Student: The target is a MoaD/ThiS family protein from a Thorarchaeota archaeon. Its site mixes greasy side chains with lysines and exposed backbone, so how does a binder cover the first without stranding the polar groups?

The target sequence is: MRVQVKLYATLREYAAPDNEIGASFEVQLIGNALEDLFKQLGFGMERAKIVMINGGSVVDLSTQLNEDDLVLIFPPVGGGVV

The starting nanobody is: EVKLVESGGGLVQPGGSLRLSCAASGSISSFVAVGWYRQTPGKQRDLVADILPLDLLVYGDSVKGRFTISRDNTKNTVYLQMNSLKPEDTAVYYCYGDKVRGGAYWGQGTQVTVSS

The predicted pose of the binder on its target:
């Protein structure tokens, strides 16, 4: 299935090579769970503390995705702490 | 349509400090992310600092411990306090806002030059 992904802040290193800041990129997802998306993006779940699907708030990792879902992923800590 | 306007850039000596401000023409609470990126000629815009949902703060590795991002929602303003500035911090600094479905909003940029 195809989903649209936006990666924020330090996670943008895992985005498509030509992806512009603030733009989504397409992922041809193998599987249908949020966990499958993380596996395919190449970073572990510990790198993502907030996930939004279609503008909805944080979801759990067993959440199933649908065709053309918009998935926003935010890093855990950048933590504002020095 | 929200407009972002940066101010506070300038010339400063190494080890100095600057405070950047970004005034928004509308509510910054409508953004899912607000922050600062910087760019040197011929390079991509690099993350400096972001304020993400639940007030999660994220900094670029090269500025951690030296820069502090904050915001004042009642003034629709985002701030960047830059301390212990180094020549490699020389760049155009852009205020950035992002909406889930509205895409990216950028200010015009403000030049910061760190030079003896």
């Amino acid at each position: 299935m195809r989903v649209q992904v936006k990666l924020y802040a330090t996670l943008r290193e895992y985005a498509a090579p030509d992806n512009e800041i603030g733009a989504s990129f397409e992922v041809q997802l193998i599987g249908n769970a949020l966990e499958d998306l993380f596996k395919q993006l190449g970073f572990g779940m510990e790198r993502a503390k907030i996930v939004m699907i279609n503008g909805g708030s944080v979801v759990d990792l067993s959440t199933q995705l649908n065709e053309d879902d918009l998935v926003l992923i935010f890093p855990p800590v950048g933590g504002g702490v020095v | 349509e929200v407009k972002l306007v940066e101010s506070g850039g300038g010339l400063v000596q190494p080890g100095g400090s600057l405070r950047l401000s970004c005034a928004a023409s509308g509510s910054i609470s409508s953004f899912v992310a607000v922050g600062w990126y910087r760019q040197t000629p011929g390079k991509q815009r690099d993350l400096v600092a972001d304020i993400l949902p639940l007030d999660l703060l994220v900094y670029g590795d090269s500025v951690k411990g030296r820069f502090t991002i904050s915001r004042d929602n009642t003034k629709n303003t985002v701030y960047l306090q830059m301390n212990s500035l180094k020549p490699e911090d020389t760049a155009v600094y852009y205020c950035y806002g992002d909406k889930v479905r509205g895409g990216a909003y950028w200010g015009q940029g403000t030049q910061v030059t760190v030079s003896s």

Tutor: At the outset, its CDR1 and CDR2 loops cover the target's Tyr8, Ile50 and Phe74, while CDR3 reaches Lys6, Leu70, Leu72 and Ile21. Numbering runs sequentially along each chain, not by an antibody scheme. All structures and effects here are computed, not measured by experiment. Each variant is built on, and compared with, the best design so far, called the template.

Student: Is the variant with Lys99 to Arg, in CDR3, a poorer binder than the template?

Tutor: No, it is predicted to be about equivalent. Either residue hydrogen-bonds to the target's Lys6 through its backbone, so the side chain may matter little. The binder's Lys64 picks up contacts with the target's Gly78 and Gly79, but the template stays.

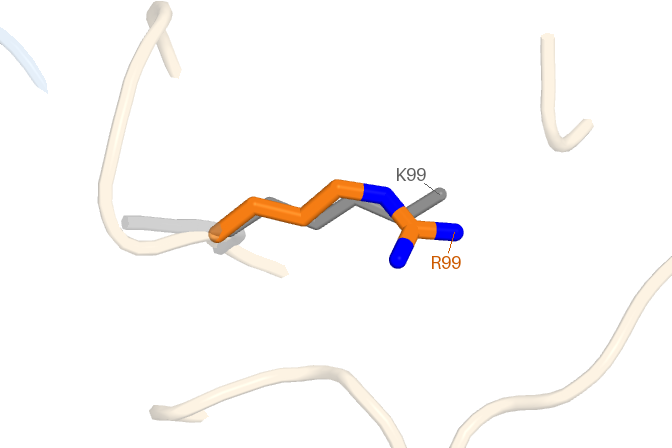
Lys99 to Arg, with the old side chain gray and the new one orange; target residues, blue in these close-ups, are too distant to appear here. Dashes in these pictures mark polar contacts in a single prediction; some don't hold up in repeat predictions, and the text doesn't count them.

Student: What happens to binding with Asp98 to Asn, Val100 to Ile and Arg101 to Tyr, all in CDR3?

Tutor: It is predicted to improve, and this becomes the template. Asn98 trades a salt bridge with the target's Lys6 for a hydrogen bond, keeps the bond to Tyr8 and adds one to the Gly22 backbone. An amide can donate as well as accept, which may suit this spot. Ile100 adds contacts with the target's Gly55 and Lys6, and Tyr101 takes over against Leu70. No single mutation can claim the gain.

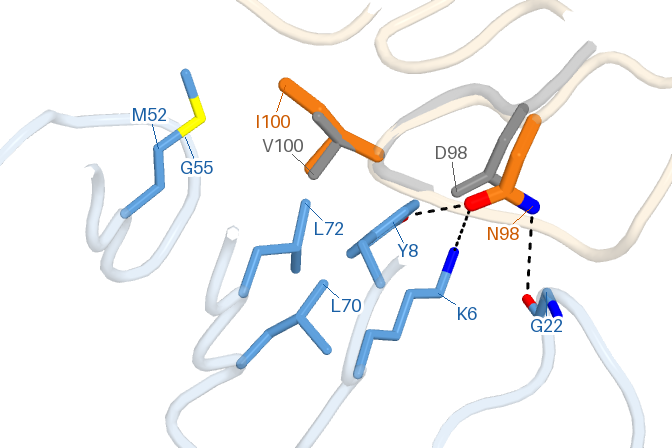
Asp98 to Asn and Val100 to Ile, near the target's Lys6, Tyr8, Gly22, Gly55 and Leu72.

Student: How would Asp50 to Phe, in CDR2, change the interaction?

Tutor: It would weaken it greatly, by prediction. Asp50 only grazes the target's Ala9, and with Phe the complex can no longer be modelled reliably. Perhaps the ring has no room.

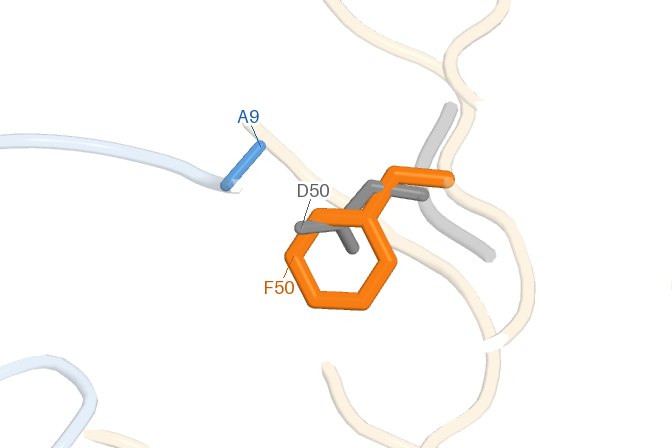
Asp50 to Phe, beside the target's Ala9.

Student: What verdict would you give Leu56 to Pro, also in CDR2?

Tutor: Unfavourable; predicted binding goes down. Leu56 lies against the target's Lys49, Ile50 and Val77, whereas Pro just brushes Val77. Proline restricts the backbone and lacks an amide hydrogen, so it may distort the loop.

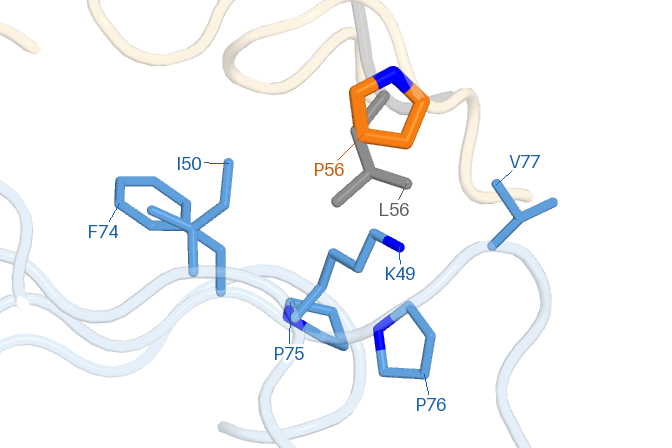
Leu56 to Pro, near the target's Lys49, Ile50 and Val77.

Student: Is the variant with Val58 to Thr, Ile100 to Gln and Tyr101 to Leu a poorer binder?

Tutor: Yes, far poorer in the prediction. Thr58 still meets the target's Ala9, but Gln100 loses Gly55 and Leu101 hardly reaches Leu70. Polar groups on nonpolar surface and the missing ring could each contribute.

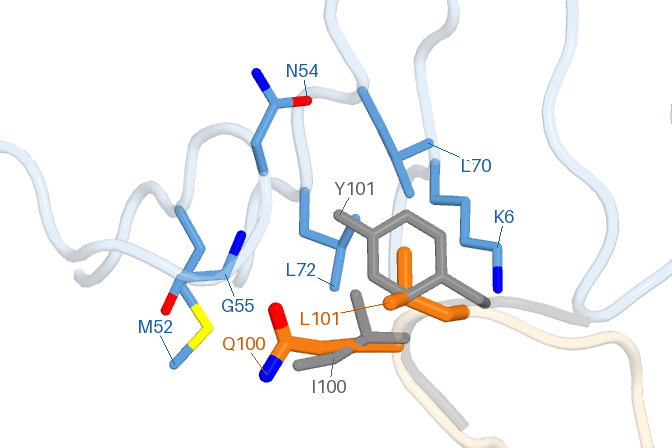
Ile100 to Gln and Tyr101 to Leu, near the target's Gly55, Leu70 and Leu72.

Student: What happens with Leu56 to Asn, Asn98 to His and Gly103 to Pro?

Tutor: Predicted binding deteriorates. His98 keeps the hydrogen bond to the target's Tyr8 but loses those to Lys6 and Gly22. Asn56 retains only the target's Val77, and Pro103 gives up a faint touch on Gly22. The thinner polar network is a plausible cause, though it isn't isolated.

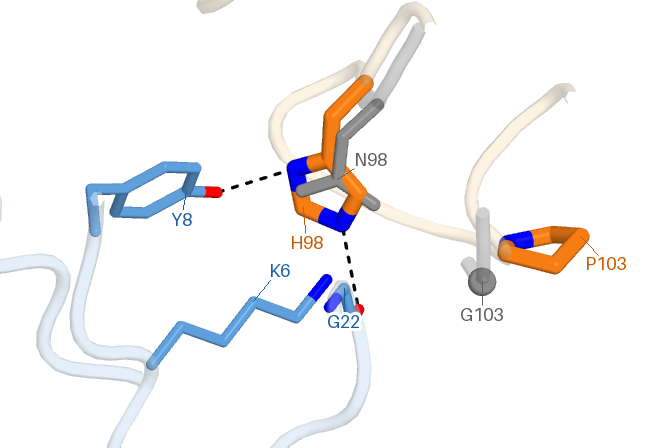
Asn98 to His and Gly103 to Pro, with the target's Lys6, Tyr8 and Gly22.

Student: How would Leu56 to Met, Val58 to Leu and Ile100 to Met change the interaction?

Tutor: They are expected to weaken it. Each new side chain keeps its predecessor's partners, and the only loss is the binder's Asn98 packing against the target's Gly22. The contacts don't really explain this result.

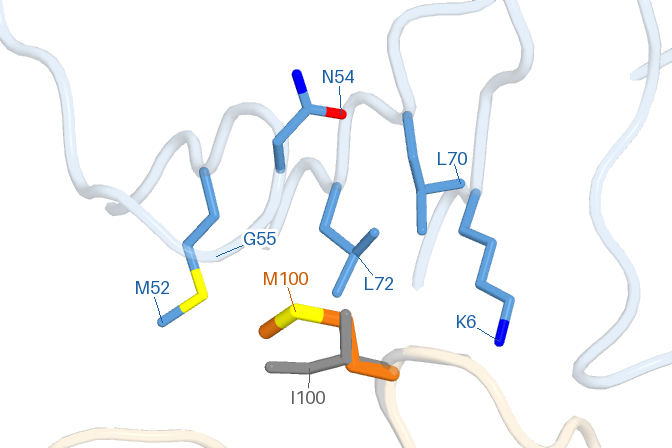
Ile100 to Met, near the target's Lys6, Gly55 and Leu72.

Student: What is your verdict on Pro53 to Val, Tyr59 to His and Asn98 to Met?

Tutor: Very unfavourable for predicted binding, with no trustworthy bound arrangement. In the template, Pro53 rests on the target's Met52 and Phe74, and Tyr59 skims Gly78 and Gly79. Met cannot reproduce Asn98's hydrogen bonds, and Val may loosen CDR2, but the blame can't be apportioned.

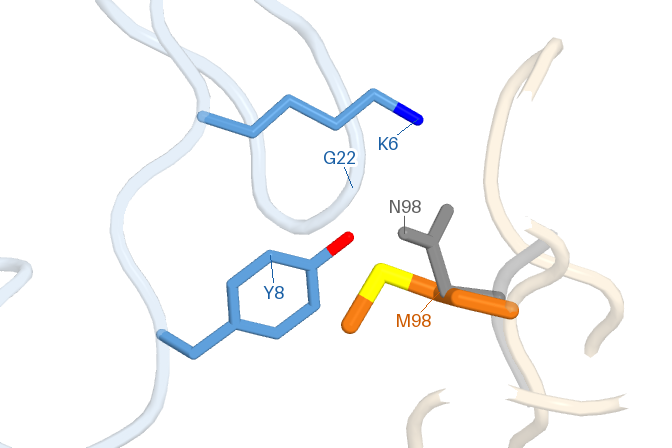
Asn98 to Met, with the target's Lys6, Tyr8 and Gly22.

Student: Is the variant with Tyr96 to Trp, at the base of CDR3, a poorer binder?

Tutor: No, it is a better binder by prediction, and becomes the template. Tyr touches only the target's Ile21, while Trp spans Tyr8, Ile21 and Gly22. The broader ring seems to fill space that Tyr leaves open.

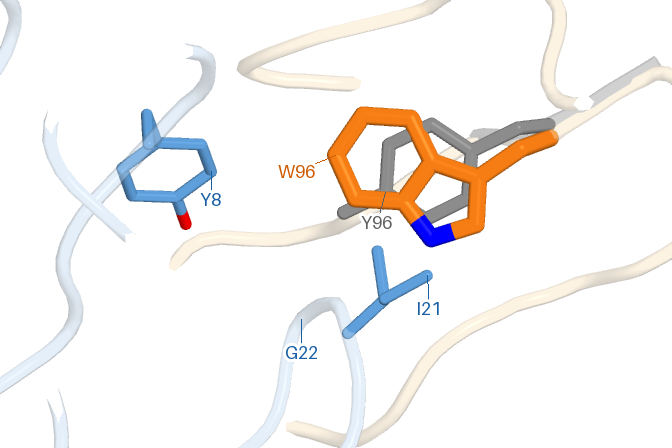
Tyr96 to Trp, against the target's Tyr8, Ile21 and Gly22.

Student: What happens with Pro53 to Phe, Val58 to Tyr and Trp96 to Ile?

Tutor: Predicted binding deteriorates sharply. Phe53 adds the target's Ile50, and Tyr58 adds Val77 and Gly78, but Ile96 scarcely reaches Ile21 and loses Tyr8 and Gly22. The binder's Leu47 also leaves the target's Ala9. Losing the indole probably hurts, and the new rings may shift the fit.

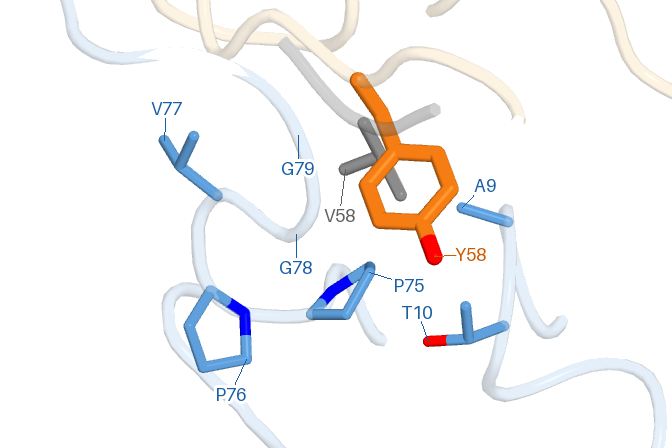
Val58 to Tyr, near the target's Ala9, Val77 and Gly78.

Student: How would Val34 to Ile in CDR1, with Lys99 to Arg and Gly103 to Pro, change the interaction?

Tutor: They would strengthen it in the model, and all are carried into the template. Positions 34 and 103 have no lasting target contact before or after, and Arg99 keeps the backbone bond to the target's Lys6. The binder's Val58 gains the target's Pro75, while its Val32 and Leu52 lose some packing. The contacts offer no clear explanation; better core packing or a stiffer CDR3 is only a guess.

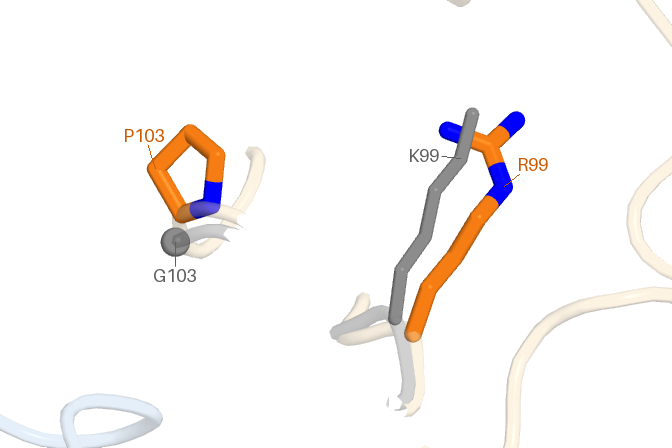
Lys99 to Arg and Gly103 to Pro, with no target residue near enough to draw.

Student: What verdict would you give Asp50 to Glu?

Tutor: Unfavourable; computed binding goes down. The longer Glu packs against the target's Ala9 and hydrogen-bonds to its backbone, but the binder's Val58 loses Pro75 and its Trp96 loses Gly22. Together with the Phe result, this suggests little tolerance for extra size here.

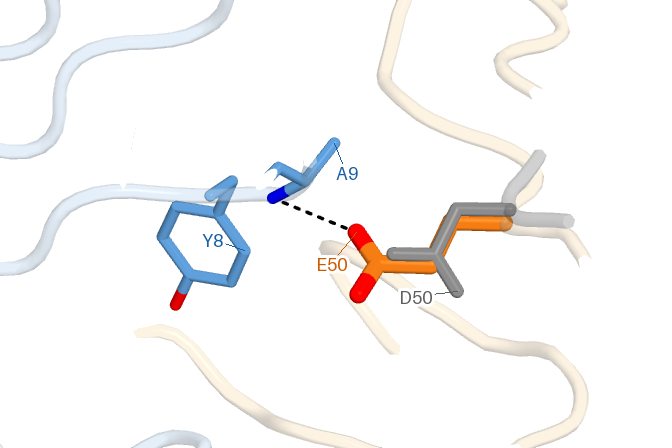
Asp50 to Glu, beside the target's Tyr8 and Ala9.

Student: Is the variant with Trp96 to Tyr a poorer binder?

Tutor: Yes, it is predicted to be poorer. Tyr gives up the target's Tyr8 and Gly22 and only grazes Ile21. Trp is thus preferred on different templates, which supports a role for its broad surface.

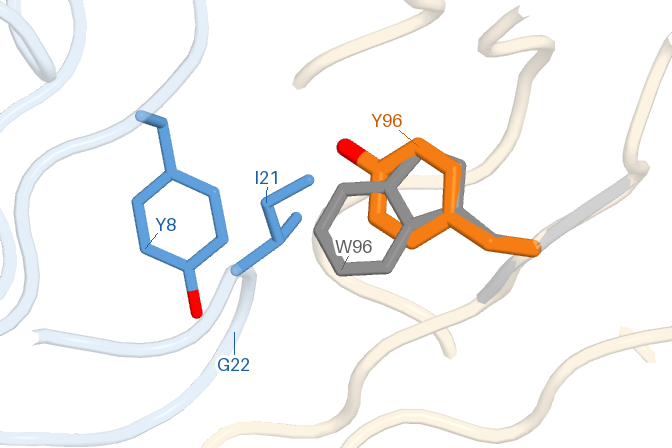
Trp96 to Tyr, with the target's Tyr8, Ile21 and Gly22.

Student: What happens with Leu52 to Asp, in CDR2?

Tutor: Predicted binding deteriorates severely. Leu sits on the target's Phe74 and Pro75, whereas Asp lies against Ile50 and Phe74, where a carboxylate probably sheds water without finding a partner. The binder's Asn98 also loses its bond to the target's Lys6.

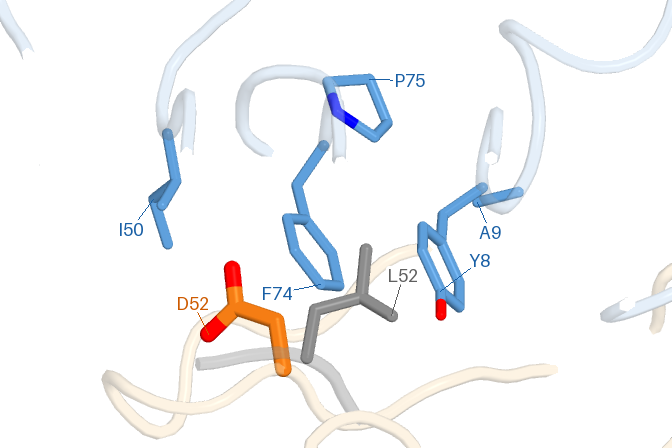
Leu52 to Asp, near the target's Ile50, Phe74 and Pro75.

Student: How would Leu54 to Gly, Leu56 to Asn and Asn98 to Asp change the interaction?

Tutor: They would weaken it, according to the prediction. Gly54 loses the target's Ile50, and Asn56 loses Lys49. Asp98 restores the salt bridge to the target's Lys6 but gives up Gly22. That charge pair isn't enough to carry this combination.

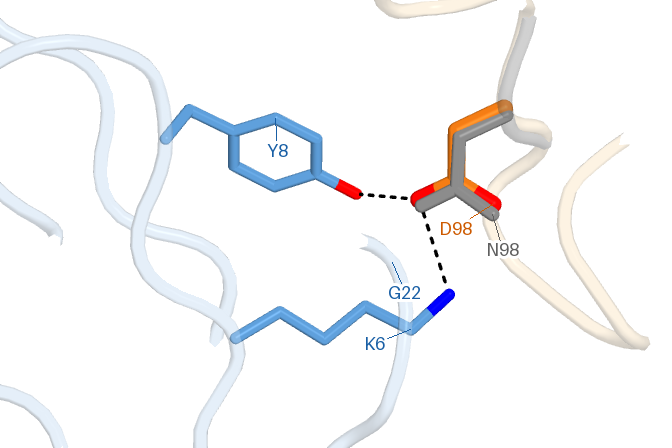
Asn98 to Asp, with the target's Lys6, Tyr8 and Gly22.

Student: What is the verdict on Ile100 to Val?

Tutor: Neutral; predicted binding is about flat, and Ile stays. Val keeps the contacts with the target's Lys6, Gly55 and Leu72. This hints that the earlier gain owes more to Asn98 or Tyr101, although the template has since changed.

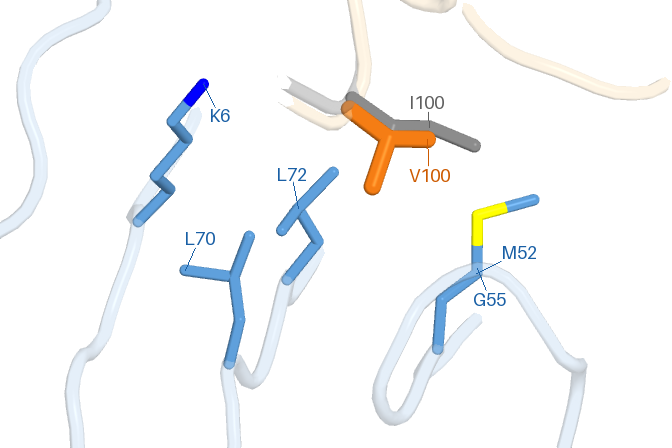
Ile100 to Val, near the target's Lys6, Gly55 and Leu72.

Student: Is the variant with Ala104 to Val, in CDR3, a poorer binder?

Tutor: Yes, a poorer one as modelled. Ala only brushes the target's Ile21 and Gly22, while Val presses on Gly22. The binder's Asn98 loses its bond to the target's Lys6 and its packing on Tyr8 and Gly22, so the extra bulk may displace it.

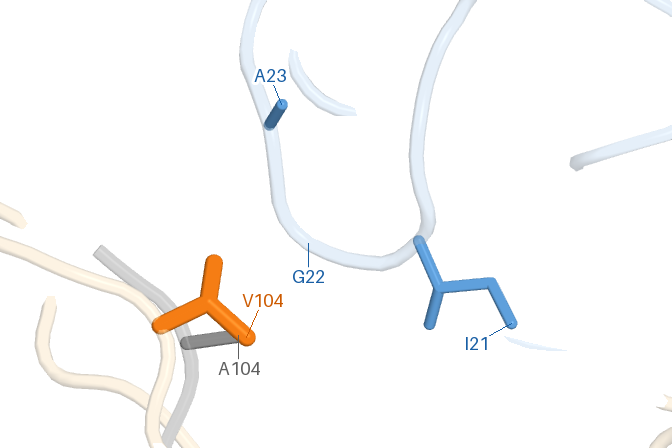
Ala104 to Val, beside the target's Ile21, Gly22 and Ala23.

Student: What happens with Leu56 to Ser?

Tutor: Predicted binding stays roughly level, and the template stands. Leu packs against the target's Lys49 and Val77, which Ser merely skims. That packing seems dispensable, so proline's penalty more likely comes from the backbone.

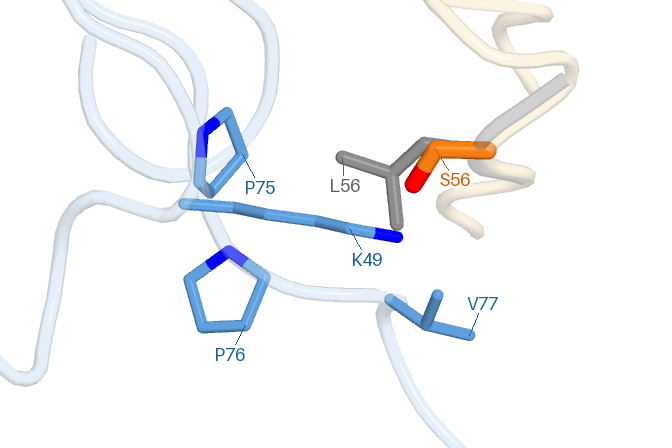
Leu56 to Ser, near the target's Lys49, Pro75, Pro76 and Val77.

Student: Which design is best overall?

Tutor: The one carrying Val34 to Ile, Tyr96 to Trp, Asp98 to Asn, Lys99 to Arg, Val100 to Ile, Arg101 to Tyr and Gly103 to Pro. It is predicted to bind far better than the start, with a confidently modelled interface.

Its sequence is: EVKLVESGGGLVQPGGSLRLSCAASGSISSFVAIGWYRQTPGKQRDLVADILPLDLLVYGDSVKGRFTISRDNTKNTVYLQMNSLKPEDTAVYYCWGNRIYGPAYWGQGTQVTVSS

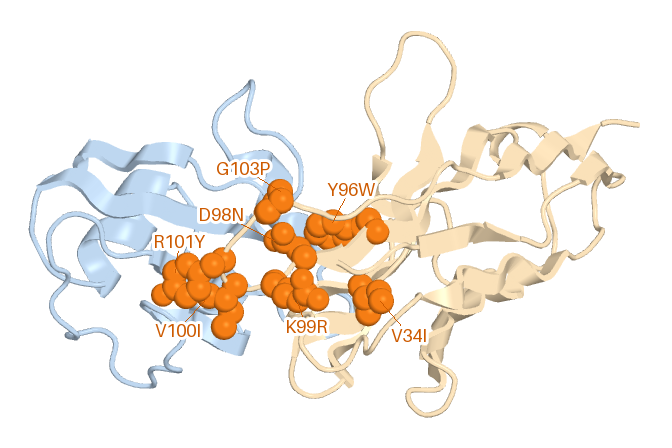
The final complex, with the target pale blue, the binder pale orange and side chains that differ from the start as orange spheres.

Student: So what does this target want from a binder?

Tutor: The predictions favor a broad aromatic, Trp96, across the target's Tyr8, Ile21 and Gly22, and a nonpolar Leu52 over Phe74 and Pro75. Pro53 and Leu54 extend that cover to the target's Ile50, and the Leu57 backbone bonds to Gly78. Position 100 suits Ile or Val against the target's Leu72. Asn98, bonding to the target's Lys6, Tyr8 and Gly22, and Tyr101, against Leu70, also look favorable, though neither is tested alone.

The predictions disfavor a carboxylate at binder position 52, proline at 56, smaller residues at 96, and extra bulk at 50 or 104, even when it brings a new contact.